# A nanobody against a PepSY-like domain: swaps from CDR1 to CDR3

The target is a beta-lactamase-inhibitor-like protein containing a PepSY-like domain, from a Sphingobacteriales bacterium; the sequence used may be one domain of it. The binder is a 120-residue nanobody (VHH). Structures and outcomes alike were computed from modelled interfaces, and nothing here was measured.

Target sequence: MKSISVLITAGMLALSACAVDSRPVASVQRTKAINKEAMTTFANDFKDATAVSWESEKEFSFAYFILGNEQLVAAYNKDGEHISTSRSIEFSELPLAVSLNLKKRFPNAMRIGSVSEVVFDNYANYYFTIATKKNVFRIKSTADGDMIISERQKILKQQ

Starting nanobody: QVQLQESGGGLVQPGGSLRLSCAASGLTSPVIAMSWYRQAPGKERELVATTRAADGSTQYADSVKGRFTISRDNAKNTVSLQMNSLKPEDTAVYYCNLKLREGFWFVDYWGQGTQVTVSS

The two are predicted to dock like this:
């Protein structure tokens, strides 16, 4: 709940200690050709961000950064407006509807790694990987638990 | 379809070395970052090392600085973790993580993990 769409910006109440450099966000990114409006909006959105680096592609700007002990990306348009934020969360932090449907549809699956939470256009989507005895599935889900299998790989010659 | 295959784990004595490798295939867009995480029994998963495509920068957990080195072969979409001076505290399942940009955001892909055991 606390790590979902309500905290689209830097409002994460992380309990994790920073395992990397925790320098303040005021450390200036000297990336040329990056939209100054995006950098201003970013600094307001993510005051405690560290290890910030920028990339541009066409008219969009992407900030890669650390907040708490997690890696995040924020995207901005040509006017410096925030488009999306992506981060990793634990499976235990999935919305209840997603967790229940995951357990119902894949009761014996092993959960691989963590979940990618993507907030775009004020909606959160969840991307994650599970493995059964026969398959590795890539799952995309809305917060309401509407899940689709976006990729499936058969497990061959596995123990 | 994106696949991550870790290799190189095993049993090693304290002070020894291992080299983990993670090969990414099925990529449909550029890799933004490749990372290694680890999870010891009863503990939370932690970031060990990361390397970013945009500027080639690397970051390490304090507990592994000076002992571990992350490196990347962009032509093969492979990331490696050279682990030297291994300690019993390094015993964990090590996971490869790939950040792939999809439209205006990124999503993570994770490998299934490779066990590293440092016997005391």
């Amino acid at each position: 709940m606390k790590s979902i769409s309500v905290l689209i910006t830097a409002g994460m109440l992380a309990l994790s200690a920073c395992a990397v450099d925790s320098r303040p966000v005021a450390s200036v990114q000297r990336t040329k050709a990056i939209n100054k409006e995006a950098m201003t909006t970013f600094a307001n959105d993510f005051k405690d961000a560290t290890a910030v680096s920028w990339e541009s592609e066409k008219e969009f700007s992407f900030a890669y950064f650390i907040l708490g002990n997690e890696q995040l990306v924020a995207a901005y348009n040509k006017d410096g407006e925030h488009i999306s934020t992506s981060r990793s969360i634990e499976f235990s932090e999935l919305p209840l509807a997603v967790s229940l449907n995951l357990k119902k549809r894949f009761p014996n699956a092993m959960r691989i790694g963590s979940v990618s939470e993507v907030v775009f256009d004020n909606y959160a989507n969840y991307y994650f990987t599970i493995a059964t005895k026969k398959n590795v599935f890539r799952i995309k889900s809305t917060a309401d638990g509407d899940m689709i299998i976006s990729e499936r790989q058969k497990i061959l010659k596995q123990q | 379809q994106v696949q991550l295959q870790e290799s190189g784990g095993g049993l090693v004595q304290p002070g020894g070395s291992l080299r983990l490798s993670c090969a990414a295939s099925g990529l449909t867009s550029p890799v933004i970052a490749m990372s290694w995480y680890r999870q010891a029994p009863g503990k939370e998963r932690e970031l060990v090392a990361t390397t970013r495509a945009a500027d080639g920068s690397t970051q390490y957990a304090d507990s592994v600085k000076g002992r571990f080195t992350i490196s990347r072969d962009n032509a093969k979409n492979t990331v490696s973790l050279q682990m030297n001076s291994l300690k019993p505290e390094d015993t964990a399942v090590y996971y490869c993580n790939l950040k792939l940009r999809e439209g205006f955001w990124f999503v993570d892909y994770w490998g299934q993990g490779t066990q590293v055991t440092v016997s005391s």

Numbering runs sequentially along each chain. The site lies mostly on target strands. Its middle is greasy and aromatic, with Phe60, Phe62, Tyr64, Val73, Ile83, Val118, Phe120 and Tyr127. Acidic residues flank it: Glu55 and Glu57 on one strand, Glu90 in a loop and Glu151 on another strand. Ser84, Ser88, Ser114, Ser116 and Arg138 add polar character.

In the starting model, the binder's CDR3 covered the middle. Its Phe104, Trp105, Phe106 and Val107 met the greasy surface, while Arg101 formed a salt bridge with the target's Glu57. Framework residues Gln1, Val2 and Gln3 lay along Glu151 and Gln153, and Arg45 paired with Glu90. Each variant below was built on the best design so far, called the template.

## R101Q, F106D and V107H

This variant made three swaps in CDR3, R101Q, F106D and V107H, and it underperformed the template by a wide margin in silico. In the template, Arg101 paired with the target's Glu57 and lay against Phe62, Phe106 touched Val73, and Val107 sat against Ser116 and Tyr127. The model could not place the variant reliably, so its new contacts are unknown. One likely factor is that Gln101 carries no charge to pair with Glu57, but the three swaps cannot be separated. The template stayed as it was.

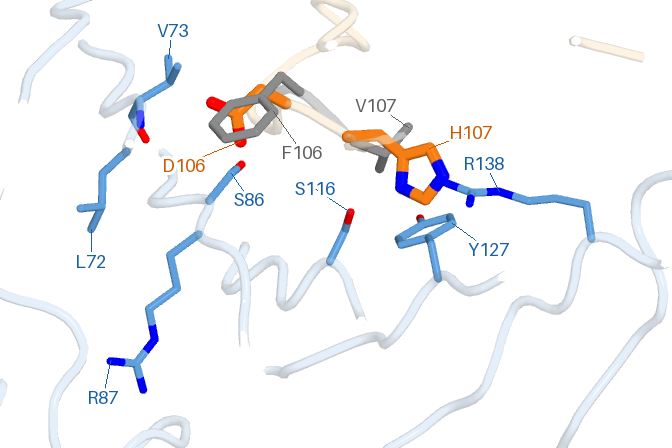
F106D and V107H laid onto the earlier design's pose, near Val73, Ser116 and Tyr127, with the old side chains gray, the new ones orange and the target's residues blue. Here and below, any dashes link polar atoms that lie close in one sampled model; the text goes by what most predictions agree on, which may be fewer bonds.

## T50R, E102Y and F106W

With T50R in CDR2 and E102Y and F106W in CDR3, predicted binding was far weaker. Thr50 had no lasting contact with the target, Glu102 only grazed Tyr127, and Phe106 rested on Val73. Again the model gave no trustworthy placement. All three new side chains are larger than the ones they replaced, so crowding is a possible cause, though not a demonstrated one. The template was kept.

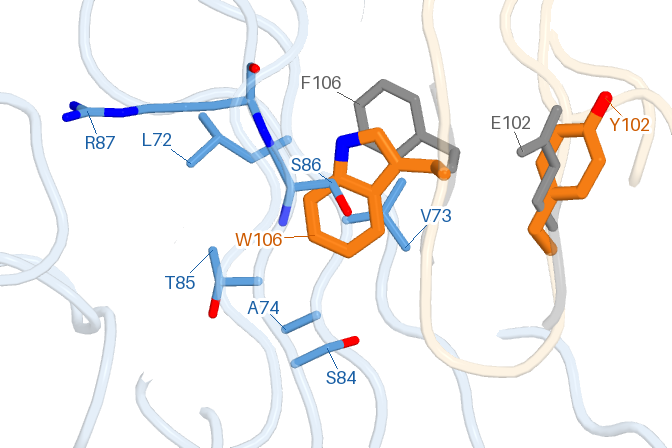
F106W and E102Y laid onto the earlier design's pose, with the target's Val73, Ser86 and Arg87 among the residues drawn.

## G103P, D108N and Y109N

The swaps G103P, D108N and Y109N, all in CDR3, were predicted to destabilize the complex severely. Gly103 had made no steady contact. Asp108 hydrogen-bonded to the target's Ser88 and Ser116, and its backbone bonded to Ser116 and Arg138, while Tyr109 lay against Arg138. No dependable pose emerged for the variant. Together the swaps removed a negative charge and an aromatic ring from the neighborhood of Arg138, which may have contributed. The template did not change.

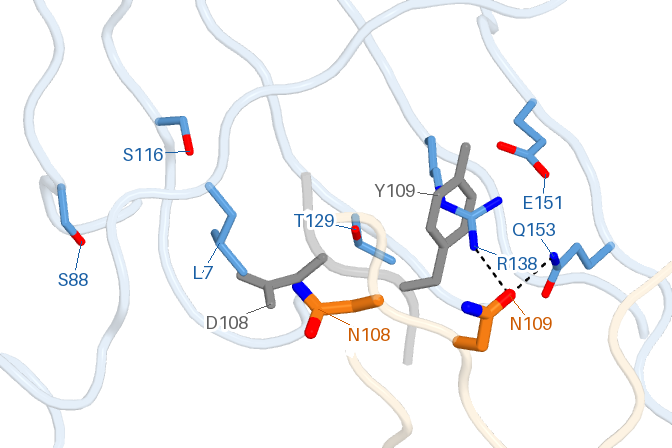
D108N and Y109N, with the target's Ser88, Ser116 and Arg138 among the residues drawn.

## F106W and D108N

Pairing F106W with D108N, both in CDR3, came out far behind in the prediction. Phe106 had been touching Val73, and Asp108 had been bonded to Ser88, Ser116 and Arg138 as before. The variant's own contacts could not be read, because its modelled position was unreliable. Asn is close to Asp in size but lacks the charge, so the loss of charge may matter here; the bulkier Trp106 is an equally open explanation. The template carried on unchanged.

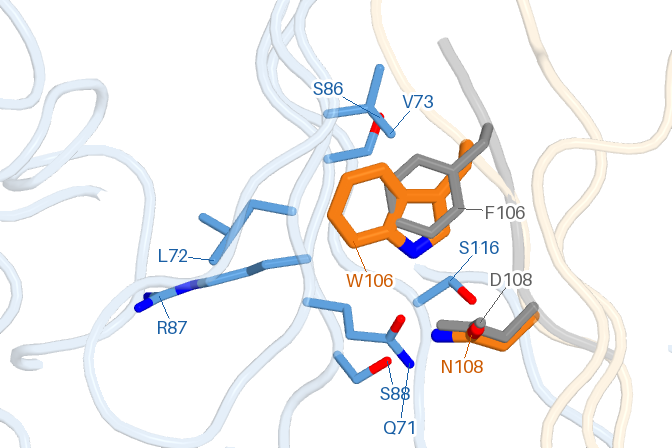
F106W and D108N laid onto the earlier design's pose, with the target's Val73, Ser88 and Ser116 among the residues drawn.

## R101G, V107I and D108E

Three CDR3 swaps, R101G, V107I and D108E, were together expected to hurt binding badly. They altered the salt bridge to Glu57, the contact of Val107 with Ser116 and Tyr127, and the hydrogen-bonding Asp108. The model again failed to settle on a placement. Gly101 has no side chain with which to reach Glu57, a plausible part of the loss. Ile107 and Glu108 are milder changes, each slightly larger than the original, and their share is unknown. The template remained in place.

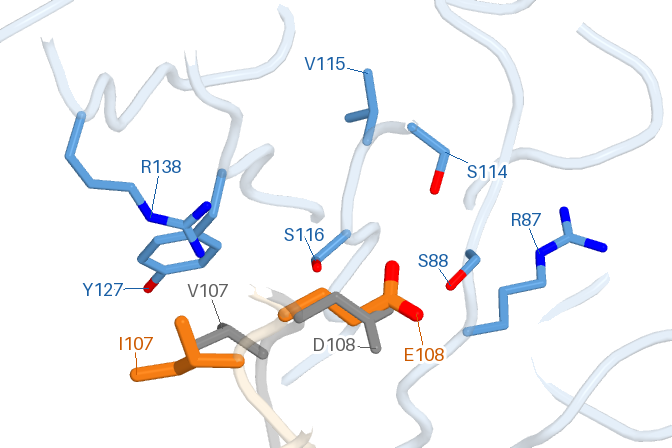
D108E and V107I laid onto the earlier design's pose, with the target's Ser88, Ser116, Tyr127 and Arg138 among the residues drawn.

## S35N, R52K and F106D

This variant combined S35N in CDR1, R52K in CDR2 and F106D in CDR3, and it fell far short of the template in silico. Ser35 had no steady contact with the target. Arg52 hydrogen-bonded to the target's Ser53 and lay against Tyr64, and Phe106 touched Val73. The variant's pose was too uncertain to interpret. Lys52 keeps the positive charge, whereas Asp106 puts a negative charge beside greasy Val73, so the latter looks the harsher change. The template was retained.

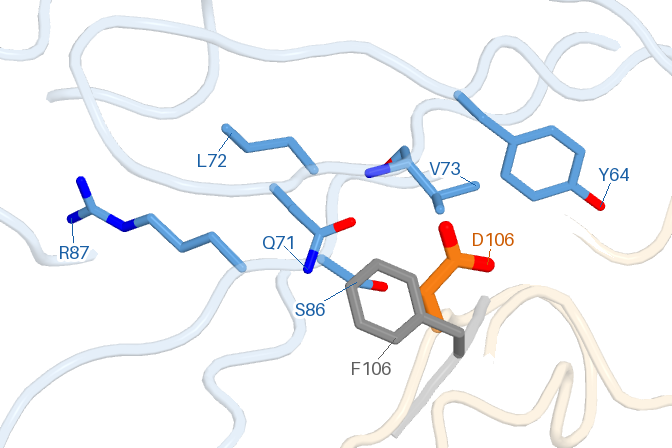
F106D laid onto the earlier design's pose, with the target's Tyr64, Val73 and Ser86 among the residues drawn.

## R52P and F104W

Swapping R52P in CDR2 and F104W in CDR3 left predicted binding essentially level with the template. Pro52 still touched Tyr64 but lost the hydrogen bond to Ser53. Trp104 kept Phe60 and Ile83 but lost Phe120 and the backbone hydrogen bond to Ser84. The pose shifted, and the framework contacts of Val2 with Glu151 and Gln3 with Gln153 disappeared. Trp, like Phe, is large and aromatic, which may be why the greasy contact partly survived. The contacts alone do not explain why these losses cost so little. With no gain predicted, the template stood.

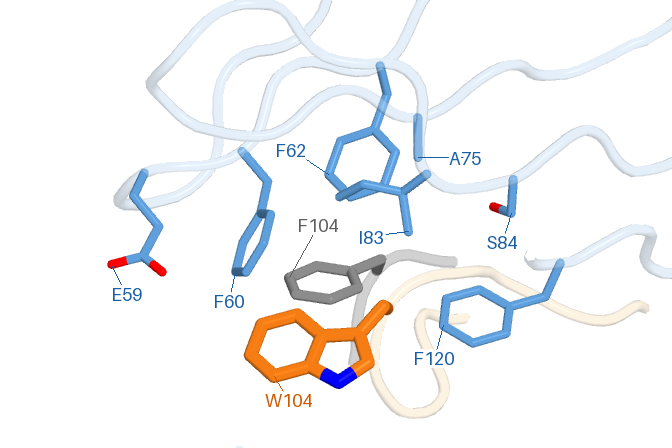
F104W, with the target's Phe60, Ile83, Ser84 and Phe120 among the residues drawn.

## E102P and F106P

Two prolines in CDR3, E102P and F106P, outperformed the template in silico, and this variant became the new template. Glu102 had only brushed Tyr127, and Pro102 made no steady contact. Pro106 still met Val73, probably because it is nonpolar, although smaller than Phe. As the pose shifted, backbone hydrogen bonds appeared from Val2 to Arg138 and from Leu4 to Gln153, and Tyr95 reached Ile112. In exchange, Gln1 left Gln153, Phe104 left Phe120, and Asp108 lost its bond to Ser88. This mixed balance does not fully account for the improvement, and the two swaps were not tested apart.

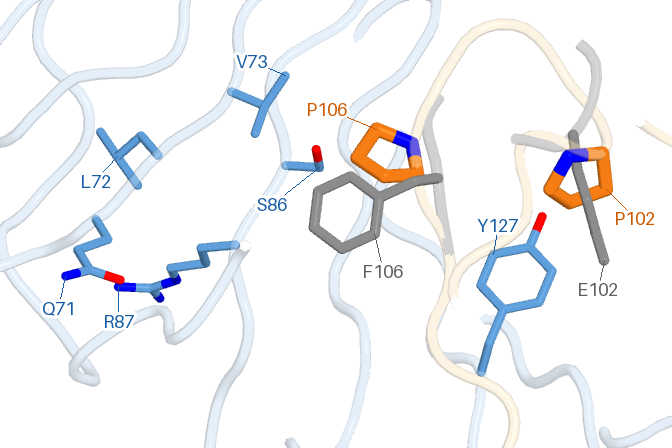
F106P and E102P, with the target's Val73, Ser86 and Tyr127 among the residues drawn.

## P30H, A33G and W105G

The swaps P30H and A33G in CDR1, with W105G in CDR3, were predicted to stabilize the complex, and all three were carried into the template. His30 settled against Glu57, which Pro30 had only skimmed. Residue 33 had no steady contact before or after. Trp105 had rested on Val118 and Phe120, whereas Gly105 merely grazed Ser84, Ser86 and Val118. Meanwhile Phe104 regained Phe120, and Val2 lost its bond to Arg138. Removing the bulky Trp may have made room for Phe104, but the benefit belongs to the group of swaps.

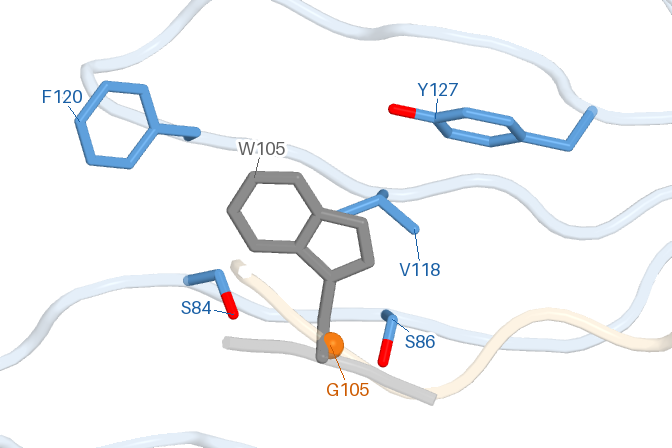
W105G, with the target's Ser84, Ser86, Val118 and Phe120 among the residues drawn.

## R101S, G105N and D108I

With R101S, G105N and D108I in CDR3, predicted binding was much weaker. In this template Arg101 formed salt bridges with both Glu55 and Glu57, touched Phe62 and hydrogen-bonded to Tyr64. Gly105 made only light contacts, and the backbone of Asp108 bonded to Ser116. The variant could not be positioned with any certainty. Ser101 is uncharged and cannot replace those salt bridges, a probable contributor alongside the other two swaps. The template held.

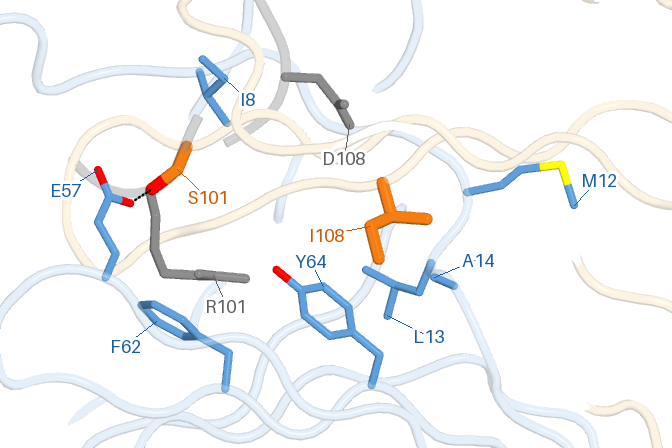
R101S and D108I, with the target's Glu57, Phe62 and Tyr64 among the residues drawn.

## H30P, F104L and P106F

Combining H30P in CDR1 with F104L and P106F in CDR3 was expected to hurt binding considerably. This time the pose was clear. Pro30 only skimmed Glu57. Leu104 kept Ile83 and the backbone bond to Ser84 but lost Phe120, perhaps because Leu is smaller than Phe. Phe106 gained Phe62 and Tyr64 while keeping Val73, and added a backbone bond to Ser86. Trp110 lost Ser114. The added contacts at 106 sit oddly with so large a drop, which the contacts do not explain. The template was left alone.

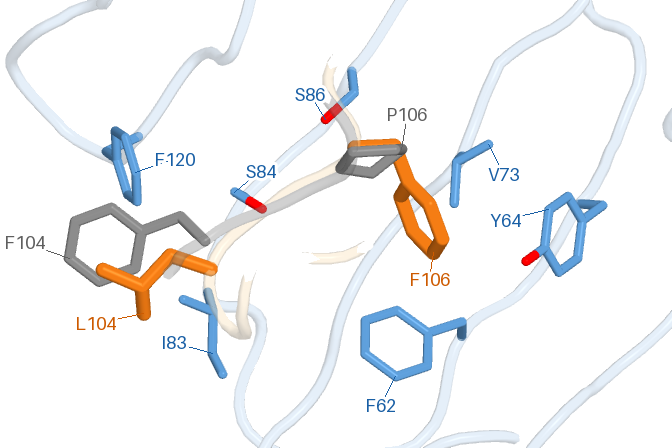
F104L and P106F, with the target's Phe62, Tyr64, Val73, Ile83 and Phe120 among the residues drawn.

## A54M, D55S and D108E

This variant carried A54M and D55S in CDR2 and D108E in CDR3, and it came out far behind in the prediction. Ala54 had lightly touched Glu55. Asp55 of the binder formed a salt bridge with the target's Arg30, and the backbone of Asp108 bonded to Ser116. No reliable placement followed. Ser55 lacks the negative charge that paired with Arg30, which may explain part of the loss. The template was kept.

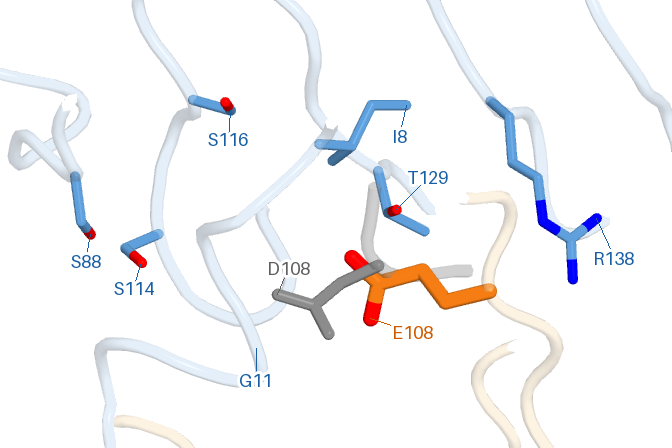
D108E, with the target's Ser88, Ser116 and Arg138 among the residues drawn.

## G105S, V107I and D108G

The CDR3 swaps G105S, V107I and D108G produced a variant that trailed the template heavily in silico. Gly105 had made only glancing contacts, Val107 sat against Ser116 and Tyr127, and Asp108 used its backbone to bond Ser116. The modelled pose was not dependable. Since Gly108 also has a backbone that could in principle make that bond, the known contacts do not single out a cause. The template was unaltered.

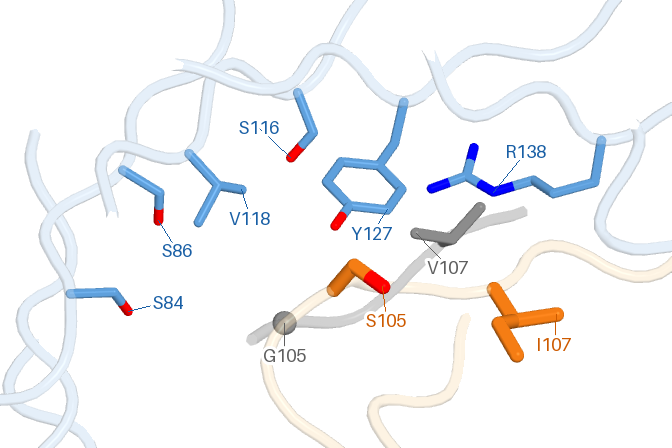
G105S and V107I, with the target's Ser86, Ser116, Val118 and Tyr127 among the residues drawn.

## F104L, G105R and P106F

Placing F104L, G105R and P106F side by side in CDR3 was predicted to destabilize the complex strongly. Leu104 moved from Ile83 and Phe120 to Phe60 and Phe62, keeping its backbone bond to Ser84. Arg105 lay against Val118 and Phe120, and Phe106 again spread over Phe62, Tyr64, Val73 and Ser86. Gln1 lost Glu151. A charged Arg is a poor match for greasy Val118 and Phe120, which may have contributed. The template remained.

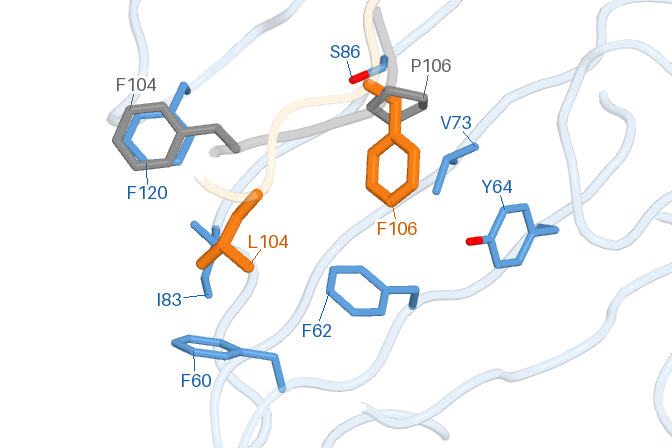
F104L and P106F, with the target's Phe60, Phe62, Val73, Ser86 and Phe120 among the residues drawn.

## R52I and V107L

R52I in CDR2 together with V107L in CDR3 gave far weaker predicted binding. In this template Arg52 formed a salt bridge with Glu55, a contact absent from the starting model, and Val107 touched Ser116 and Tyr127. The variant had no trustworthy pose. Ile52 has no charge to offer Glu55, a likely factor, while the effect of the larger Leu107 cannot be separated from it. The template was not replaced.

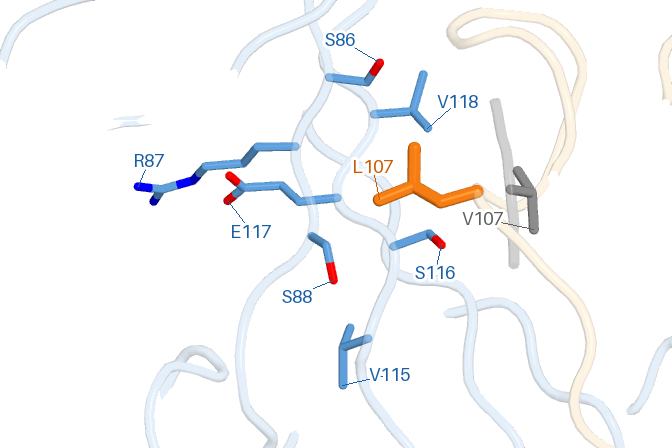
V107L laid onto the earlier design's pose, with the target's Ser86, Ser116 and Val118 among the residues drawn.

## H30P, G103L and F104L

The swaps H30P in CDR1 and G103L and F104L in CDR3 came out ahead in the prediction, and the variant became the template. Pro30 stayed against Glu57. Gly103 had touched nothing steadily, but Leu103 met Phe60, Phe62 and Ile83 and took up a backbone bond to Ser84. Leu104 held Phe120 and made a backbone bond to Tyr127. Pro102 gained Val73 and Ser86, and Pro106 gained Tyr127. Against this, Arg45 lost Ser114, Arg52 its salt bridge with Glu55, and Arg101 its bond to Tyr64. Leu103 is nonpolar, like the surface it met, which probably helped.

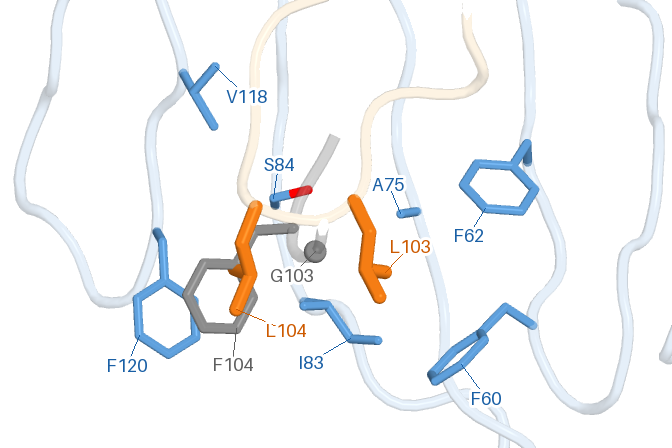
F104L and G103L, with the target's Phe60, Phe62, Ile83, Ser84 and Phe120 among the residues drawn.

## The best design

This last template was the best overall, predicted to bind far better than the starting nanobody. It differs by A33G, E102P, G103L, F104L, W105G and F106P.

Final nanobody: QVQLQESGGGLVQPGGSLRLSCAASGLTSPVIGMSWYRQAPGKERELVATTRAADGSTQYADSVKGRFTISRDNAKNTVSLQMNSLKPEDTAVYYCNLKLRPLLGPVDYWGQGTQVTVSS

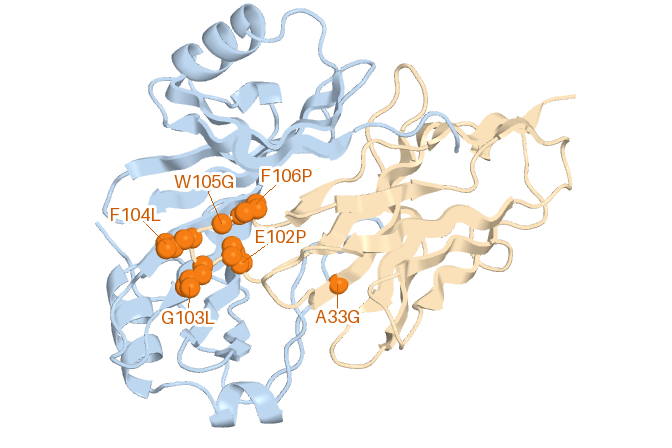
The whole final complex, with the target pale blue, the binder pale orange and the side chains that differ from the start shown as orange spheres.

## What this target wants from a binder

The predictions favor a CDR3 that brings modest, nonpolar side chains to the greasy strands. In the final model, Leu103 meets Phe60, Phe62 and Ile83, Leu104 meets Phe120, and prolines at 102 and 106 touch Val73, Ser86 and Tyr127. Leu104 did well only alongside Leu103 and Pro106; with Phe106 it was in variants that fell far behind. Asp or Trp at 106 also appeared only in poor variants. At 105, Gly was favored, and Asn, Ser and Arg each came with large losses.

Position 101 calls for a positive charge facing Glu55 and Glu57, since Gln, Gly and Ser there all accompanied steep drops. Val107 and Asp108 are best left alone, as every variant that changed either one did much worse. Asp108 has no listed contact in the final model, however, so its role is unclear. All these swaps came in groups, so the evidence for any one position is suggestive.

CDR2 is less settled. Pro52 was tolerated in the starting context, while Ile52 came with a large loss once Arg52 had paired with Glu55. At 30, both Pro and His appeared in improved variants.

The framework matters too, though none of its contacts was tested by a swap. Gln1, Val2, Gln3 and Leu4 line up along Glu151, Arg152 and Gln153, Arg45 pairs with Glu90, and Trp110 sits by Gly113 and Ser114. The predictions favor keeping that edge intact, keeping Arg101, and avoiding charge or excess bulk where CDR3 meets the greasy center.